User: Which surface does this 66-residue minibinder cover on its target, a DUF4276 family protein from Bacteroidetes/Chlorobi group bacterium ChocPot_Mid?

Target: MINKLYIFVEGNDDELFFKTIVIPILREKYSDIEIIQYAQMKKEKVELFILSINTLRFDYILLADIDFFKSVKQKKKYLETRFNNLNPELIYIVIREIESWYFAGISDEQSREFGIKPMKNTNDLVKEEFNLLYHKKFKSRIDFMLELLKDYSIKSAMQKNDSFAFFARNFLFE

Starting binder: RPLPKEEREEREREANGGDSPADRKLLRLLRKFREFLLELAKKSSGGARRRARRVAERILKFLREN

Modelled complex:
């Protein structure tokens, strides 16, 4: 029997995170997992994708950044309006952006080894600030991101980022 | 007033056009969906059969156009 999950994410950085950190955990529940970058698609095609998944009785989730919205509730209402057939219970909001989830998995000790001042939490970490964290020791932004994922700690991430903790408690480890 | 991120991305995609990896994954799912509907139609009768065939036909049309 095939348990299939579709994970709708915005782009490449989200896909890398999910492939590396999230999907290995989910293979316990799902034999087939696909990542769909919805930023590559017209919204009508995303809607058709979701309709098809629901009709075939497969599972999906959708991840999106909080953006400039004042609350998770407001962002989810916007997404429900934008994508017909989207179930709001399957939406998980990233606060602030996926980069904050990348850095949340780093312990204070690992952060010091990277030459980066440890953060108590990453809830307010935005892409611009994230891009300033890596320095010449790291050959590129992608090399920095891969290094953050190498020894990633789920426990640390749940302690350091509230939106990741919510996602982990309500989807990953339910 | 700034556009939500999802709408900015849509504007960029429309300007660039073209076929994407995500679009190809949709087409694969739709072929699977059509196969499912045709099998369902074999096991159904009356309105349920007709409805399954009609939806399968609409999917085929979409696949040919994309």
């Amino acid at each position: 029997m095939i348990n299939k999950l579709y994970i709708f994410v915005e782009g490449n950085d989200d896909e890398l995170f999910f492939k590396t950190i999230v999907i290995p955990i989910l293979r316990e529940k799902y034999s087939d997992i696909e990542i769909i970058q919805y930023a590559q698609m017209k919204k009508e095609k995303v809607e058709l994708f979701i309709l098809s998944i629901n009709t075939l009785r497969f599972d999906y989730i959708l991840l999106a950044d909080i953006d400039f919205f004042k609350s998770v509730k407001q962002k989810k209402k916007y997404l429900e309006t934008r994508f017909n057939n989207l179930n709001p219970e399957l939406i998980y909001i990233v606060i602030r952006e996926i980069e904050s989830w990348y850095f949340a998995g780093i312990s204070d000790e690992q952060s010091r080894e990277f030459g980066i001042k440890p953060m108590k939490n990453t809830n307010d970490l935005v892409k611009e600030e994230f891009n300033l964290l890596y320095h010449k020791k790291f050959k590129s932004r992608i090399d920095f991101m891969l290094e953050l994922l190498k020894d990633y700690s789920i426990k640390s991430a749940m302690q350091k980022n509230d939106s990741f903790a919510f996602f982990a408690r309500n989807f990953l480890f339910e | 007033r700034p556009l939500p991120k999802e709408e900015r991305e849509e504007r960029e995609r429309e300007a660039n056009g073209g076929d994407s990896p995500a679009d190809r994954k949709l087409l694969r799912l739709l072929r699977k969906f059509r196969e499912f509907l045709l099998e369902l139609a074999k096991k159904s009768s009356g309105g349920a059969r007709r409805r399954a065939r009609r939806v399968a036909e609409r999917i085929l049309k979409f696949l040919r156009e994309n």

Reply: It covers two neighboring patches. The binder's N-terminus and first helix meet a charged region that includes target E10, D65, D67 and R82, bordered by F68 and Y78. Its second helix lies along a largely hydrophobic stretch formed by target M41, L48, F49 and L56. The structures and binding effects described here may be plausible, but all are computed, not measured.

User: Will F33Q let the binder engage the target more strongly?

Reply: Yes, more strongly, by prediction. The phenylalanine in helix 2 rests against target S52, T55 and L56. Glutamine hydrogen-bonds to target Y6 and S52 and touches F49 as the pose shifts. Those two hydroxyls seem to reward a polar partner. This candidate becomes the baseline.

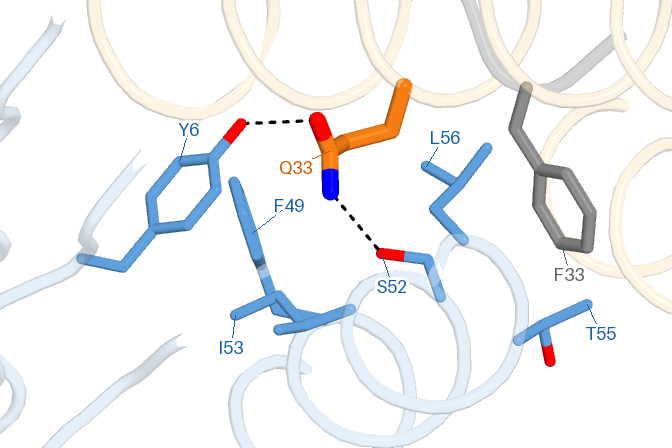
F33Q, with the old side chain gray, the new one orange, and target residues including Y6, F49 and S52 blue. The close-ups each come from a single predicted structure, whose polar contacts are dashed; the description keeps to bonds found in a majority of the models.

User: Will the target be bound less tightly after P2I?

Reply: No, about equally tightly in the model. Proline and isoleucine both lean on target F68 from the N-terminal loop, so either nonpolar side chain appears adequate. The baseline stays.

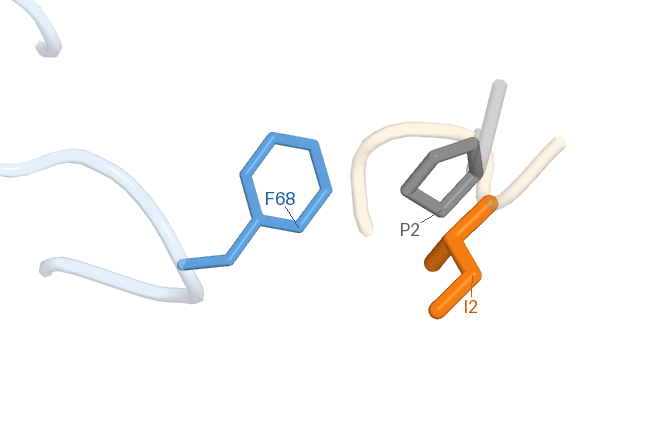
P2I beside target F68.

User: Judge the P4Q+K5T+Q33Y candidate: does binding to the target drop?

Reply: Yes, predicted binding drops sharply. Binder position 4 leaves target F68, F69 and Y78, position 5 loses its salt bridges to target E10 and D65, and tyrosine 33 lacks glutamine's hydrogen bonds. The pose also moves. Any of these losses could matter, and none of the mutations is kept.

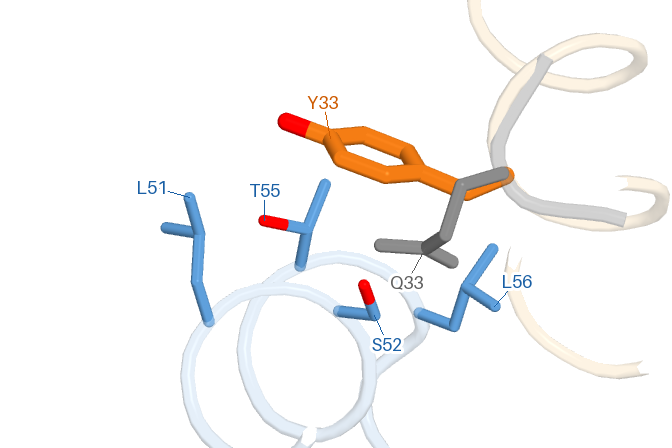
Q33Y near target S52 and T55, with the old binder laid onto the new pose.

User: Does P4T+L26F reduce the binder's affinity for the target?

Reply: No, predicted affinity increases. Threonine 4 sits against target D67 and F68, giving up F69 and Y78. In helix 2, phenylalanine 26 retains leucine's contacts with target M41, K45 and F49 and also reaches I36. Fuller packing may help, but the two mutations cannot be separated. Both enter the baseline.

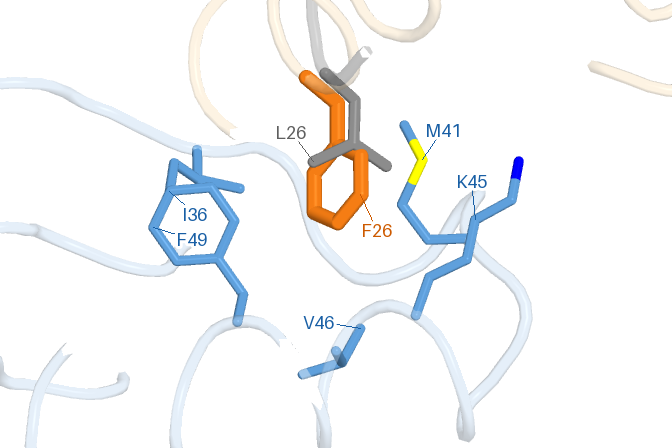
L26F among target I36, M41, K45 and F49.

User: Does E6D+L37F+L40K weaken the interaction between the binder and the target?

Reply: Yes, it greatly weakens the modelled interaction, and no reliable pose emerges. In the baseline, binder E6 pairs with target R82, while both leucines cover target T55 and L56. A shorter acid, a bulkier ring or a charge on that patch could each be disruptive, but the new contacts are unknown. The candidate is dropped.

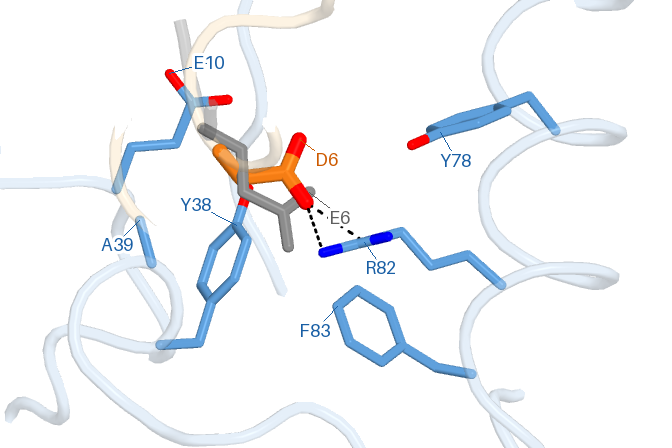
E6D with target Y38, A39 and R82.

User: Will K5R let the binder engage the target more strongly?

Reply: No, it is predicted to engage about as strongly. Arginine in helix 1 preserves lysine's salt bridges to target D14 and D65 and adds one to target E10. Either positive side chain seems to satisfy this acidic cluster, and lysine stays.

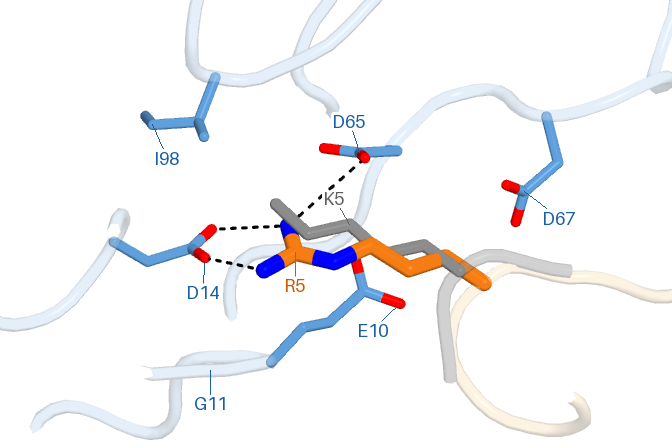
K5R amid target E10, D14, D65 and D67.

User: Will the target be bound less tightly after F26M+F36M+F62S?

Reply: No, more tightly, according to the prediction. Methionine 26 trades target I36 for V46, and methionine 36 holds target L56 and F58 while releasing I2 and K4. In helix 3, serine 62 replaces packing against target K45 and L48 with hydrogen bonds to K45. Flexible or polar side chains may fit better than these rings, though the credit belongs to the set. All three are carried forward.

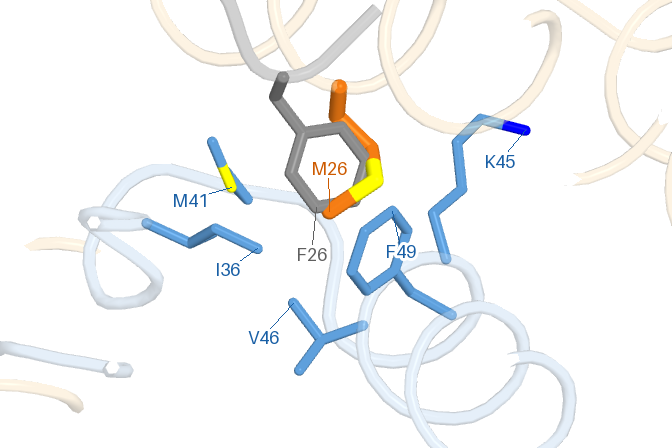
F26M against target M41, K45, V46 and F49.

User: Judge E9L+M26F+M36A: does binding drop?

Reply: No, computed binding holds steady. Leucine 9 touches target E10 and A39 instead of A39 and Q40. Phenylalanine 26 regains target I36, while alanine 36 keeps target L56 but loses F58. Gains and losses may cancel, or each may be small. The baseline is unchanged.

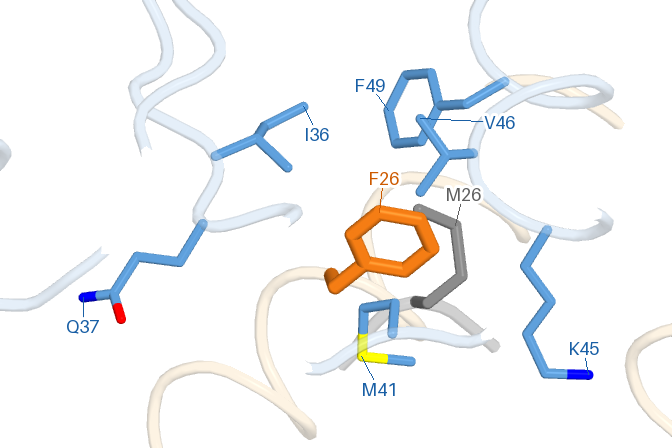
M26F near target I36, M41 and F49.

User: Does E7K reduce the binder's affinity?

Reply: Yes, affinity is expected to decrease. The glutamate in helix 1 hydrogen-bonds to target Y78. Lysine gives up that bond and brings a positive charge near target R82, probably causing repulsion. Glutamate stays.

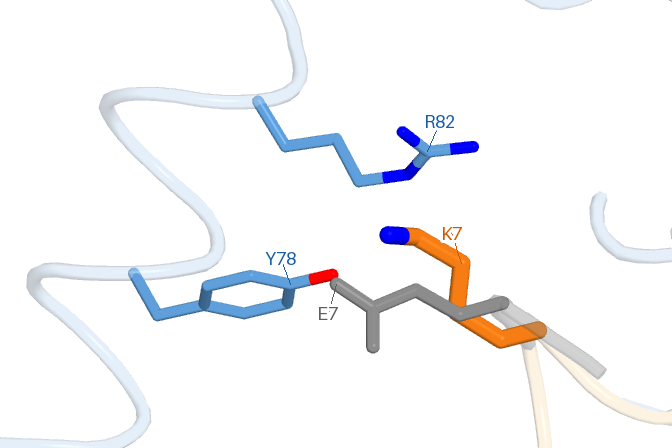
E7K beside target Y78 and R82.

User: Does L37N weaken the interaction?

Reply: No, the modelled interaction is essentially unaffected. Leucine in helix 2 covers target T55 and L56, whereas asparagine keeps L56 and hydrogen-bonds to target S52. That bond may offset the lost packing. The baseline retains leucine.

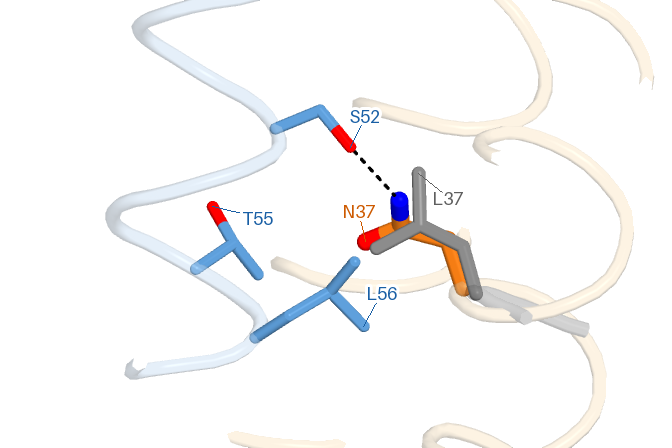
L37N with target S52, T55 and L56.

User: Will K32R+L40F let the binder engage the target more strongly?

Reply: No, about as strongly in the prediction. Arginine 32 gains a salt bridge to target E34 but remains near the positive target K4. Phenylalanine 40 adds target R57 to the L56 contact. Elsewhere, binder K25 and M36 lose contacts, perhaps balancing the gains. Neither mutation is adopted.

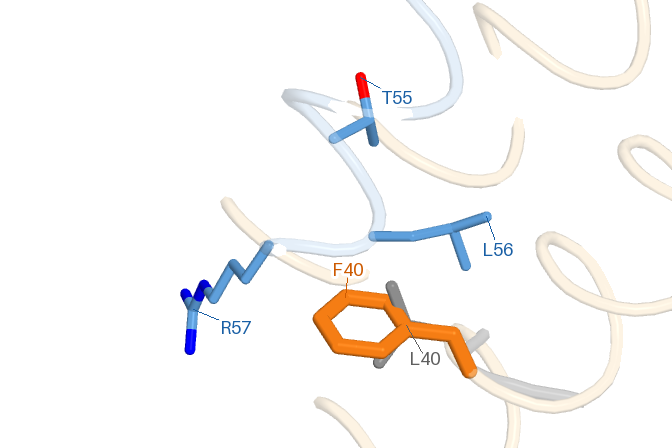
L40F next to target T55, L56 and R57.

User: Will the target be bound less tightly after M26I?

Reply: No, predicted binding is about equally tight. Isoleucine loses target V46 but still meets M41, K45 and F49, suggesting that this site accepts more than one hydrophobic shape. Methionine stays.

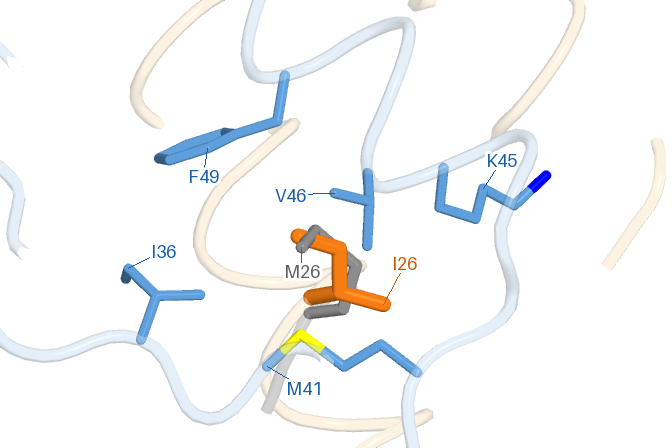
M26I among target M41, K45, V46 and F49.

User: Judge the K5F+M26L candidate: does binding drop?

Reply: Yes, it drops in the model. Phenylalanine 5 touches target E10 and A39 but forfeits the salt bridge to D14 and the backbone hydrogen bond to D67. Leucine 26 loses target V46, as isoleucine does harmlessly, so the missing lysine is the likelier cause. The baseline stands.

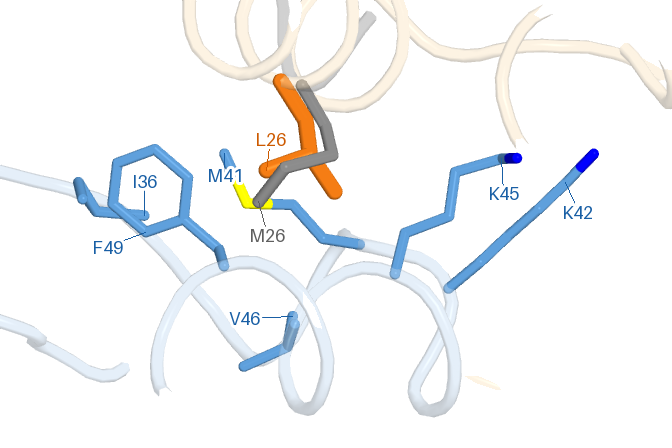
M26L near target M41, K45 and F49.

User: Does E6R reduce the binder's affinity for the target?

Reply: Yes, computed affinity decreases. Arginine finds hydrogen bonds to the target backbone at Y38, A39 and M41, but replaces the salt bridge to target R82 with a meeting of like charges. The charge reversal apparently outweighs the new bonds, and glutamate is retained.

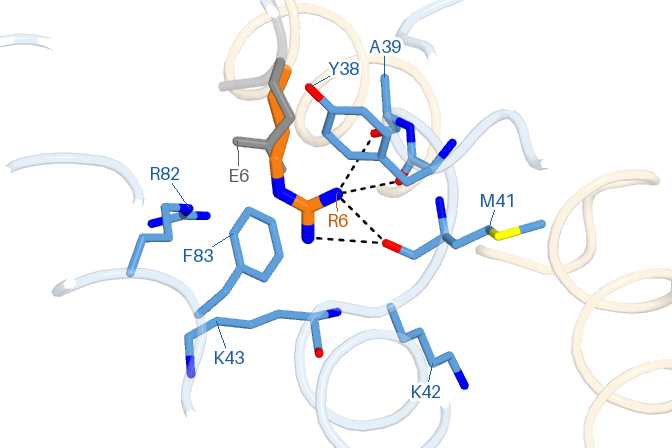
E6R with target Y38, A39, M41 and R82.

User: Does E10K+K25D weaken the interaction?

Reply: Yes, it weakens the predicted interaction. Binder E10 bridges target K43 and R82, whereas lysine only grazes target A39. Aspartate 25 loses lysine's hydrogen bond to the backbone of target I35. Either loss could be responsible, and the candidate is set aside.

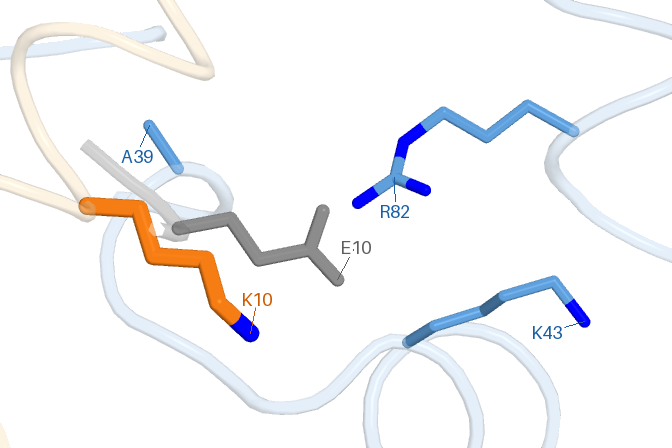
E10K near target A39, K43 and R82.

User: Will S20L+L29F+A52T let the binder engage the target more strongly?

Reply: No, less strongly, by prediction. Leucine 20, in a loop, loses serine's faint contact with target Q40. Phenylalanine 29 adds target M41 to E34, I36 and F49, and threonine 52 settles against target T55. Meanwhile, binder V55 and I59 lose contact with target S52 and L48, respectively. Added bulk may disturb nearby packing, but the contacts single out no culprit. The baseline remains.

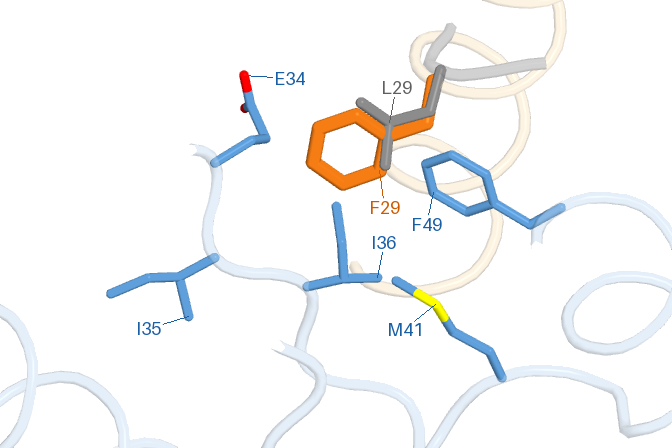
L29F beside target E34, I36, M41 and F49.

User: Will the target be bound less tightly after Q33H?

Reply: No, about equally tightly in the model. Histidine preserves the hydrogen bonds to target Y6 and S52 and extends its packing to residues including I53, L56 and F58. This suggests that the bonds matter more than extra contact. Glutamine stays.

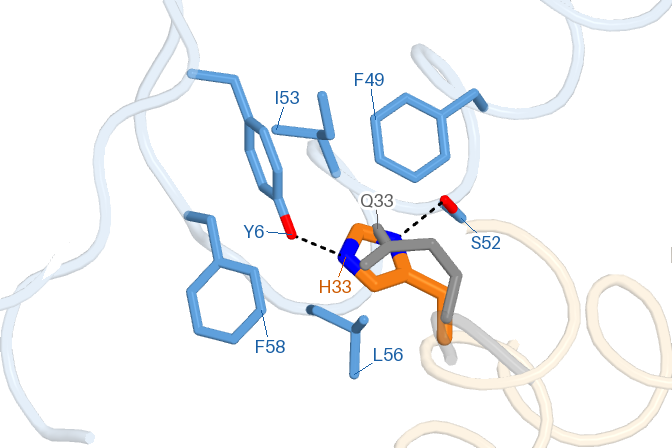
Q33H among target Y6, F49, S52 and F58.

User: Which design comes out best overall?

Reply: The baseline carrying P4T+L26M+F33Q+F36M+F62S relative to the start. It is predicted to bind far better than the starting binder, and its interface is modelled with confidence.

Its sequence is: RPLTKEEREEREREANGGDSPADRKMLRLLRKQREMLLELAKKSSGGARRRARRVAERILKSLREN

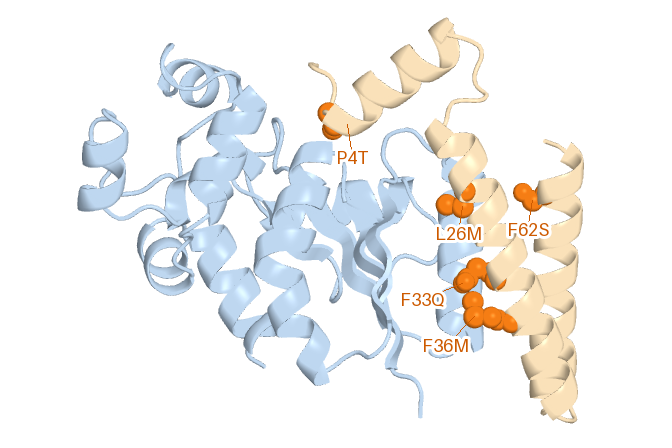
The whole final complex, with the target pale blue, the binder pale orange, and side chains that differ from the start as orange spheres.

User: What does this target want from a binder?

Reply: Along helix 1, the predictions favor matched charges: lysine or arginine at binder position 5 for the acidic cluster around target D14, and glutamates at 6, 7 and 10 facing target R82, Y78 and K43. The evidence is cleanest at 6 and 7, where single charge reversals each lower predicted binding.

Along helix 2, they favor hydrophobic side chains around a polar center. Methionine or isoleucine suits binder position 26, with phenylalanine also workable in combinations, and binder L29 and L30 join it against target F49. Position 33 does best with glutamine or histidine, which bond to target Y6 and S52. Binder M36, L37 and L40 cover target L56, though asparagine is tolerated at 37. Binder T4, M36 and S62 belong to improved candidates, but their separate contributions are unknown.

The predictions argue against placing positive charge near target R82. Less directly, since these changes come in combinations, they also disfavor removing the charge at binder position 5 or enlarging positions 20, 29 and 52 together. Extra contacts alone often bring no predicted gain, so the priority is to preserve the charge pairs and the hydrogen bonds at position 33.